The target is a DUF4124 domain-containing protein from an unclassified Hydrogenophaga.

Target sequence: MAGAAFAGVFKCKGPDGTVIFQDSACGPNTQSLQPAKADVGPAVNLSLPLAQRLKNPLDKRRLDAAIKISGMQMGLRKSLEHCQRNAPDQAAALQTLLNNWRSERASAISASERLIEKYLTMSERMDAFTKANEALSSIDLRASSDPAVNANNCKNAVTKIRTLLDTRYADVYAQVESGR

Starting minibinder: MLIYTKKEKKFLKAVFDIESYQDALNMLLSGDEALNELKKDYLKHLGIKSIEEGIELLRESVKNE

Backbone model:
């Protein structure tokens, strides 16, 4: 039951730099780039349930904020990529918004990355980011064959994102730094 | 070569809009500067520093798909 899903996942780097994901442990002329997901043995604390890894309740709130910040960065990049491809005349405002956000929030973004790497296994990161991305479906853009629809959606995305940043995401930066 | 688990496929679709090894390969091969941040994050997810390494792994995954 447990462990079967991970029996075939070893990430191995050969001496020529080739990386292979395989079912068996890495051979003598290869190096493991990261442990197999389950039952290989933890980095610090990874065998414990997440709640036990987060002894300090402030760390729980910090991690929750970190996931939101990382999710917003992913959502902004997806929206920008969509508009650069499908409505390039309307992409500049999104690019400016993303650049300004990254500059203003660089410390919080860096803290978010460190917290996620510290507290979450790869499997937990994938689950958290999937959920965080789904929470941003209101800014998720779909290509239309009608250029006017794409242009209008990209103009509206700027307003929607600014509203989210000023409301639902207004406090996440302090939260990631302090848990408050 | 790369082999995506079921959970990883869901994650890659949600976050990177990648539904196949060919999608990922096309992303890494693209000269479109809009994709530079996605490429960087994808390589970080794989634990790979070299875009060339990622391309080689994906070419093999596509060939065996």
């Amino acid at each position: 039951m447990a462990g079967a899903a991970f029996a075939g996942v070893f990430k191995c780097k050969g001496p020529d730099g080739t990386v292979i994901f395989q079912d068996s442990a890495c051979g003598p002329n290869t190096q493991s780039l990261q442990p197999a997901k389950a039952d290989v043995g933890p980095a610090v604390n990874l065998s414990l349930p997440l709640a036990q890894r987060l002894k300090n309740p402030l760390d729980k709130r910090r991690l929750d904020a970190a996931i939101k910040i990382s999710g917003m960065q992913m959502g902004l990049r997806k929206s920008l990529e969509h508009c650069q491809r499908n409505a390039p005349d309307q992409a500049a405002a999104l690019q400016t918004l993303l650049n300004n956000w990254r500059s203003e929030r660089a410390s919080a973004i860096s803290a978010s990355e460190r917290l996620i790497e510290k507290y979450l296994t790869m499997s937990e990161r994938m689950d958290a980011f999937t959920k965080a991305n789904e929470a941003l479906s209101s800014i998720d853009l779909r290509a239309s064959s009608d250029p006017a629809v794409n242009a209008n959606n990209c103009k509206n995305a700027v307003t929607k994102i600014r509203t989210l940043l000023d409301t639902r995401y207004a406090d996440v930066y302090a939260q990631v730094e302090s848990g408050r | 070569m790369l082999i995506y688990t079921k959970k990883e496929k869901k994650f890659l679709k949600a976050v990177f809009d990648i539904e196949s090894y060919q999608d990922a390969l096309n992303m890494l091969l693209s000269g479109d500067e809009a994709l530079n941040e996605l490429k960087k994050d994808y390589l970080k997810h794989l634990g790979i520093k070299s875009i060339e390494e990622g391309i080689e792994l994906l070419r093999e995954s596509v060939k065996n798909e």

All structures and outcomes described here are model predictions rather than experimental results.

## Candidate 1

The first substitutions are Ala14Gly + Leu57Phe. Binder Ala14 rests on target Thr130 and hydrogen-bonds through its backbone to target Lys78, while Leu57 touches target Val19. The pair is predicted to make the binder less sticky, and the starting design remains the current lead. No reliable pose emerges. Glycine may loosen the first helix, but either substitution could be responsible.

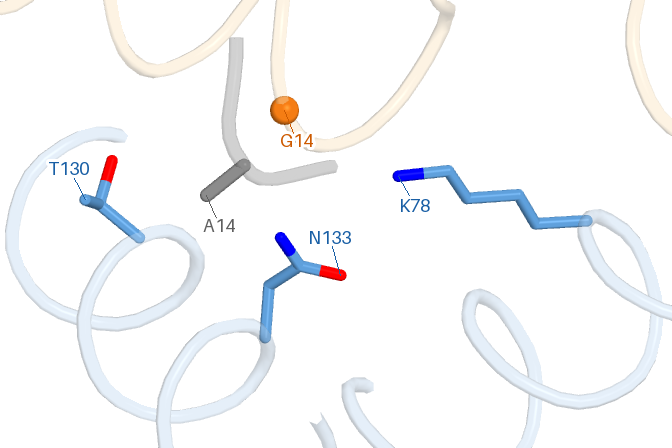
Ala14Gly near target Lys78, Thr130 and Asn133, with the old side chain gray, the new one orange and target residues blue. Here and below, any dashes link polar atoms that lie close in one sampled model; a bond that most other predictions lack is treated as absent in the text.

## Candidate 2

Phe11Tyr + Glu37Ser alters a ring lying against target Met126 and Phe129, and a carboxylate that touches target Arg77 and pairs with Arg102. The variant is expected to bind about as well as the current lead, which stays. Tyr11 keeps both ring contacts, while Ser37 only grazes Arg77. The lost salt bridge seems dispensable here.

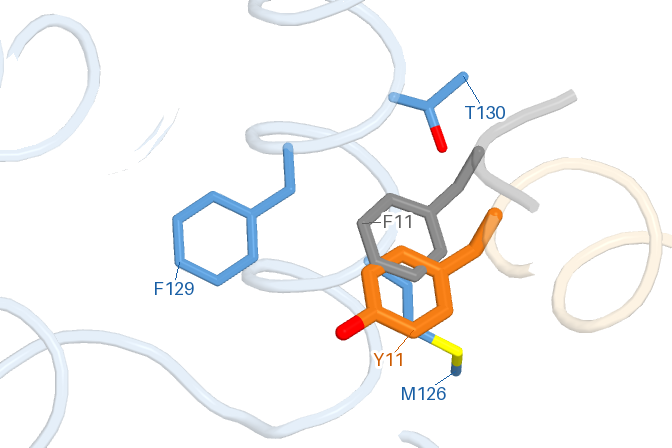
Phe11Tyr beside target Met126, Phe129 and Thr130.

## Candidate 3

Asp32Gln + Leu38Asn replaces two lightly engaged residues: Asp32 brushes target Arg85, and Leu38 brushes target Arg77 and Glu81. With both in place, predicted binding is weaker than for the current lead. The pose is uncertain, and such faint original contacts do not explain the loss.

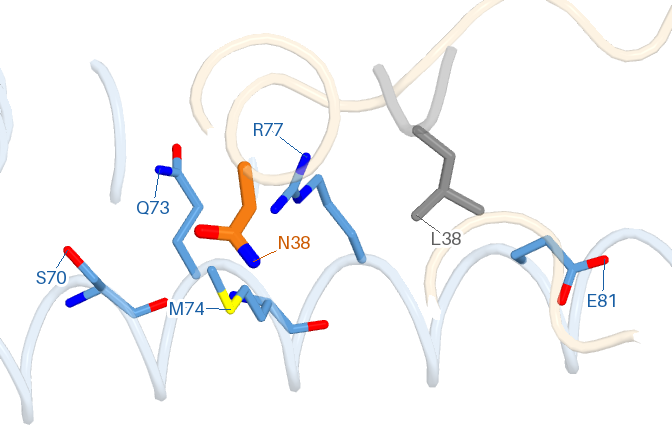
Leu38Asn overlaid on the earlier pose, near target Met74, Arg77 and Glu81.

## Candidate 4

Phe11Tyr + Asp41Ser changes the ring on target Met126 and Phe129 along with an aspartate salt-bridged to target Arg77. The model renders this binder less sticky and finds no dependable pose. Since Tyr11 is tolerated in candidate 2, suspicion falls on the missing Asp41 charge, although that substitution is never tested alone.

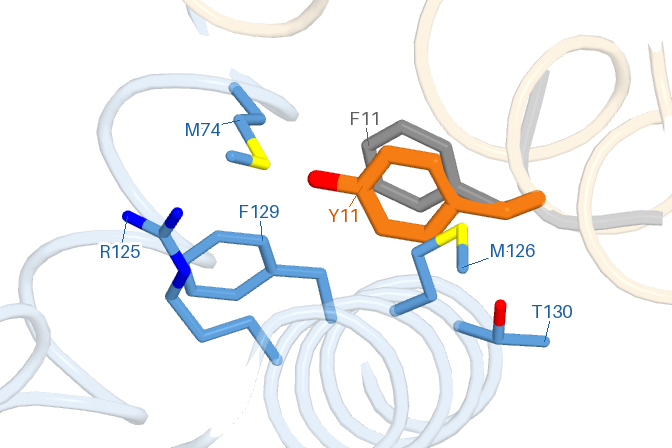
Phe11Tyr overlaid on the earlier pose, near target Met126, Phe129 and Thr130.

## Candidate 5

In Val15Tyr + Leu46Phe, the outgoing valine sits against target Met74 and Phe129, while the leucine has no lasting target contact. This variant is predicted to be less able to bind. Its placement is unresolved; two added rings may crowd the interface or the binder's own core.

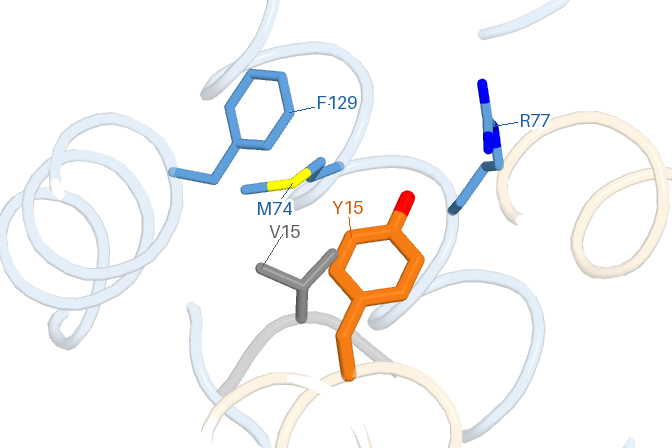
Val15Tyr beside target Met74, Arg77 and Phe129.

## Candidate 6

Lys7Arg + Glu53Asp preserves both charges. Lys7 lies along target Ser123, Met126 and Asp127, hydrogen-bonding to the serine and pairing with the aspartate; Glu53 skims target Val19. With these substitutions, computed binding is about the same, and the current lead stands. In a shifted pose, Arg7 retains the packing and salt bridge but loses the hydrogen bond, and Asp53 has no steady partner. Either positive side chain appears to suit Asp127.

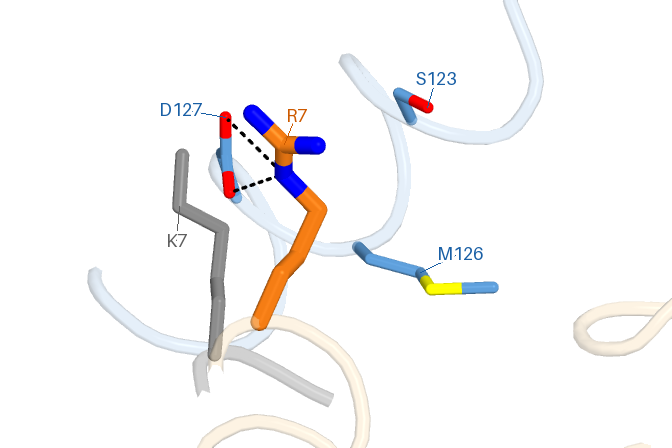
Lys7Arg beside target Ser123, Met126 and Asp127.

## Candidate 7

His45Phe + Leu46Met changes neighbors in the binder's third helix, where His45 touches target Met126 and Leu46 makes no regular target contact. Together they are predicted to render the binder far stickier, and this becomes the current lead. The binder repositions, with Phe45 against target Met74, Met122 and Phe129, and Met46 just reaching Met126. A nonpolar ring plausibly suits this methionine-rich patch better than a polar imidazole, though the gain belongs to the pair.

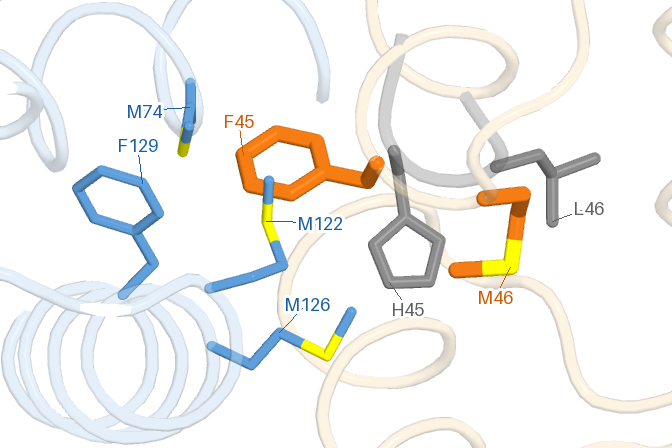
His45Phe + Leu46Met among target Met74, Met122, Met126 and Phe129.

## Candidate 8

Phe11Tyr now comes alone, at the ring contacting target Met126 and Phe129. It is expected to leave the binder far less able to bind. Tyr11 keeps those partners, but the pose moves, separating binder Val15, Leu35 and Phe45 from target Asn133, Glu81 and Met74, respectively. The hydroxyl tolerated in candidate 2 may be harder to accommodate in the arrangement adopted with Phe45 and Met46.

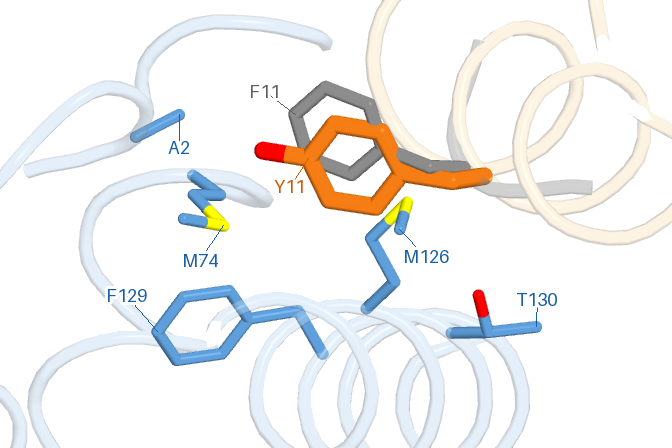
Phe11Tyr near target Met74, Met126, Phe129 and Thr130.

## Candidate 9

Phe45Ser removes the ring lying against target Met74, Met122 and Phe129. With serine in place, modelled binding is far weaker than for the current lead. The binder shifts, and Ser45 scarcely reaches target Met122 and Met126. Because Met46 is still present, the result points to Phe45 as a hydrophobic anchor.

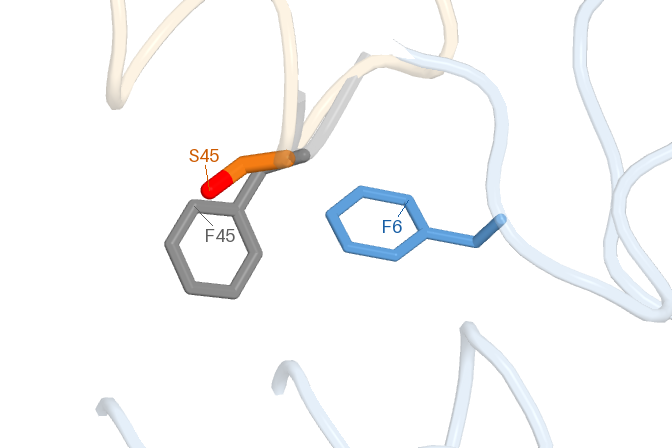
Phe45Ser, shown with target Phe6.

## Candidate 10

Leu57Glu puts a charge in the binder's fourth helix, at a position that no longer touches the target consistently. The predicted effect is a binder no more or less sticky, so the current lead is retained. Glu57 also finds no partner, which probably accounts for the indifference.

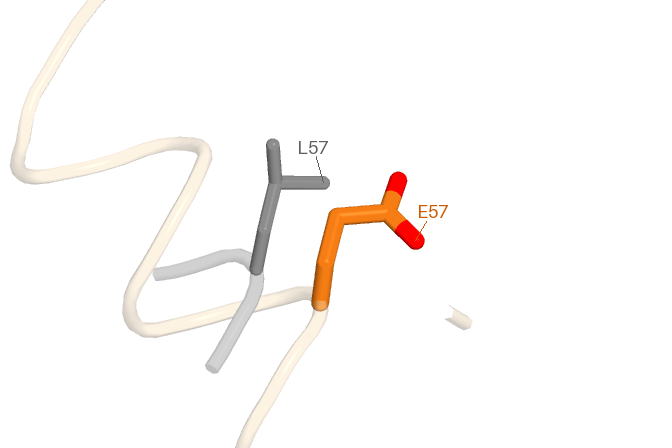
Leu57Glu, with no target residue close enough to be drawn.

## Candidate 11

Leu38Thr + Leu57Glu repeats that substitution and also replaces a leucine now resting on target Glu81. The variant is predicted to be better able to bind, and both substitutions enter the current lead. As the pose adjusts, Thr38 hydrogen-bonds to target Arg77 and Glu81. Glu57 remains unengaged and is neutral alone, so threonine is the likely source of the gain. Its hydroxyl can both donate and accept hydrogen bonds, suiting these oppositely charged neighbors. Polarity alone may not suffice, given the Asn38 pairing in candidate 3.

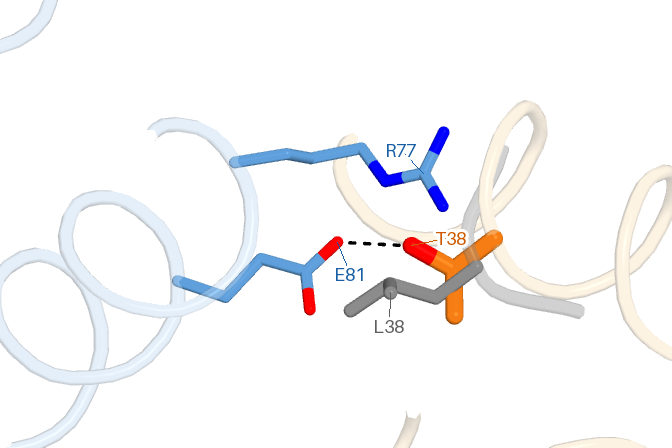
Leu38Thr beside target Arg77 and Glu81.

## Candidate 12

Ala14Gly + Val15Trp alters the alanine that meets target Lys78 and Thr130, and the valine that meets target Met74, Phe129 and Asn133. With both in place, predicted binding is weaker than for the current lead. Gly14 loses Thr130, but its backbone bonds to Lys78 and Asn133. Trp15 keeps valine's partners, adds target Gly75 and hydrogen-bonds to the Phe129 backbone. The shifted binder also gains contacts with target Met74 and Arg85. These additions do not explain the decline; helix flexibility or crowding may outweigh them.

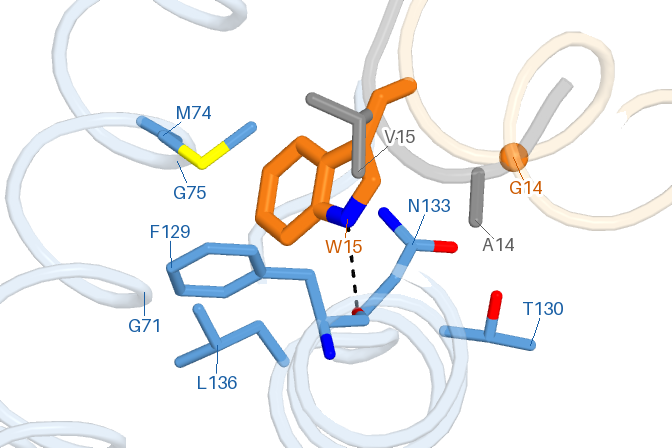
Ala14Gly + Val15Trp near target Met74, Gly75, Phe129, Thr130 and Asn133.

## Candidate 13

Lys10Leu + Glu37Arg replaces a lysine lying on target Thr130 and a glutamate now paired with both target Arg77 and Arg102. The model renders this binder far less sticky, with no trustworthy pose. Unlike the neutral serine of candidate 2, Arg37 would confront two like charges. Repulsion is plausible, though Leu10 may contribute.

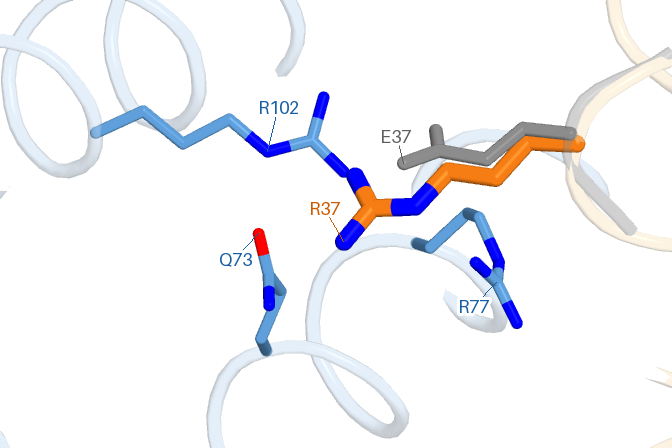
Glu37Arg overlaid on the earlier pose, near target Gln73, Arg77 and Arg102.

## Candidate 14

Phe11Val + Phe45Met exchanges two binder rings that share target Met126 and Phe129, with Phe45 also reaching Met74 and Met122. The variant is expected to be far less able to bind, and its docking is uncertain. Both replacements are nonpolar, suggesting that ring size or shape matters at one or both positions.

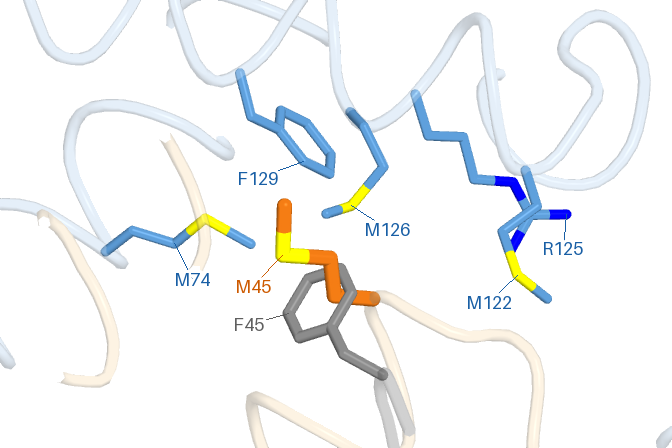
Phe45Met among target Met74, Met122, Met126 and Phe129.

## Candidate 15

Phe11Asn + Ala14Asn introduces amides where phenylalanine contacts target Met126 and Phe129, and alanine contacts target Lys78 and Thr130. With these in place, computed binding is far weaker, and no convincing pose is found. Asn11 would cover the nonpolar surface poorly, and Asn14 may be too large for its site.

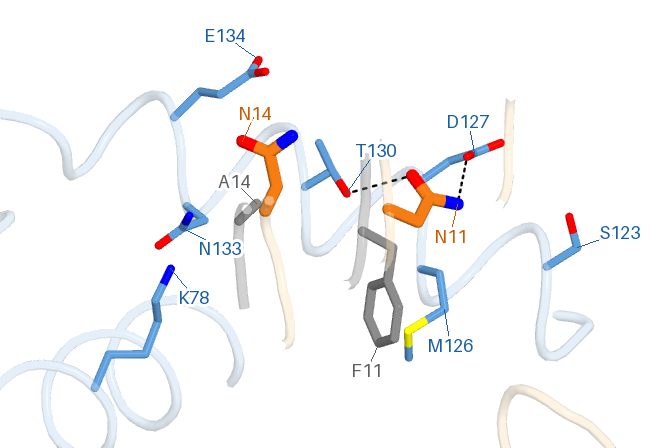
Phe11Asn + Ala14Asn near target Lys78, Met126, Thr130 and Asn133.

## Candidate 16

Phe11Thr alone replaces the ring on target Met126 and Phe129. It is predicted to make the binder far less sticky, and the model cannot place it securely. A small polar side chain presumably cannot supply the broad contact that phenylalanine provides.

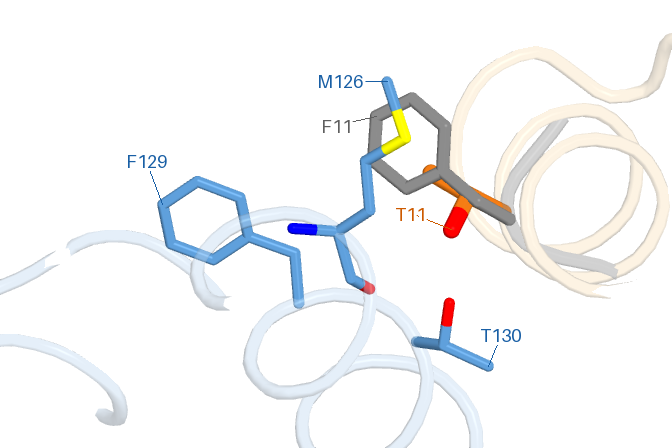
Phe11Thr overlaid on the earlier pose, near target Met126, Phe129 and Thr130.

## Candidate 17

Lys10Arg keeps the positive charge of the residue lying on target Thr130. The variant is expected to be better able to bind, and becomes the current lead. Arg10 retains Thr130 and adds a salt bridge to target Glu134, probably helped by the reach of its guanidinium group. In the shifted pose, binder Glu37 stops packing against target Arg77 but keeps its salt bridges.

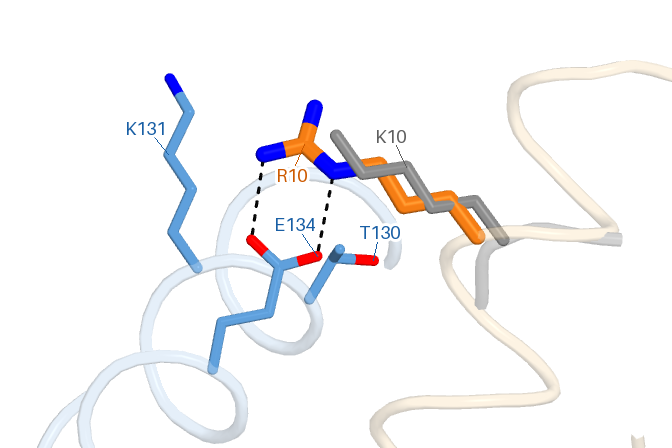
Lys10Arg beside target Thr130, Lys131 and Glu134.

## What the target favors

The best design is candidate 17, carrying Lys10Arg + Leu38Thr + His45Phe + Leu46Met + Leu57Glu. It has a confidently modelled interface and is predicted to bind far better than the starting design.

Final sequence: MLIYTKKEKRFLKAVFDIESYQDALNMLLSGDEALNETKKDYLKFMGIKSIEEGIEELRESVKNE

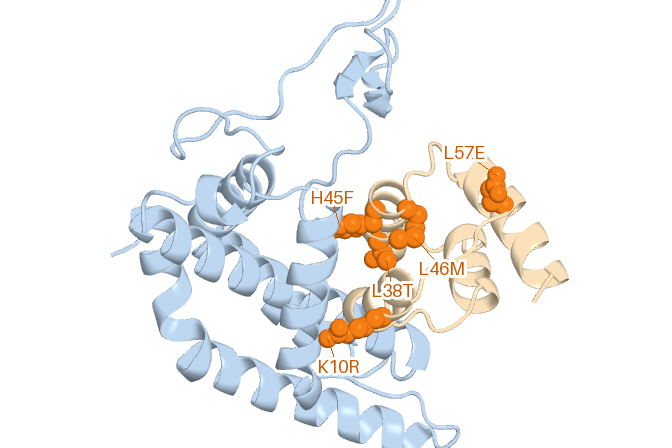
The final complex, with the target pale blue, the binder pale orange and side chains that differ from the start as orange spheres.

The predictions favor a hydrophobic center, with phenylalanines at binder positions 11 and 45 covering target Met122, Met126 and Phe129. Compact Ala14 and Val15 complete the fit against target Lys78, Thr130, Met74 and Asn133. Met46 is never isolated, and position 57 appears to matter little.

Around that center, they favor complementary polar groups: lysine or arginine at binder position 7 for target Asp127, arginine at 10 for Glu134, and threonine at 38 for Arg77 and Glu81. Acidic side chains at binder positions 37 and 41 face target Arg77, with the former also reaching Arg102, although serine at 37 is tolerated in an early pairing.

The predictions argue most clearly against small polar residues at 11 or 45, and against tyrosine at 11 once Phe45 and Met46 are present. On the less direct evidence of paired substitutions, they also disfavor glycine or asparagine at 14, large rings at 15, a positive charge at 37 and loss of the acid at 41.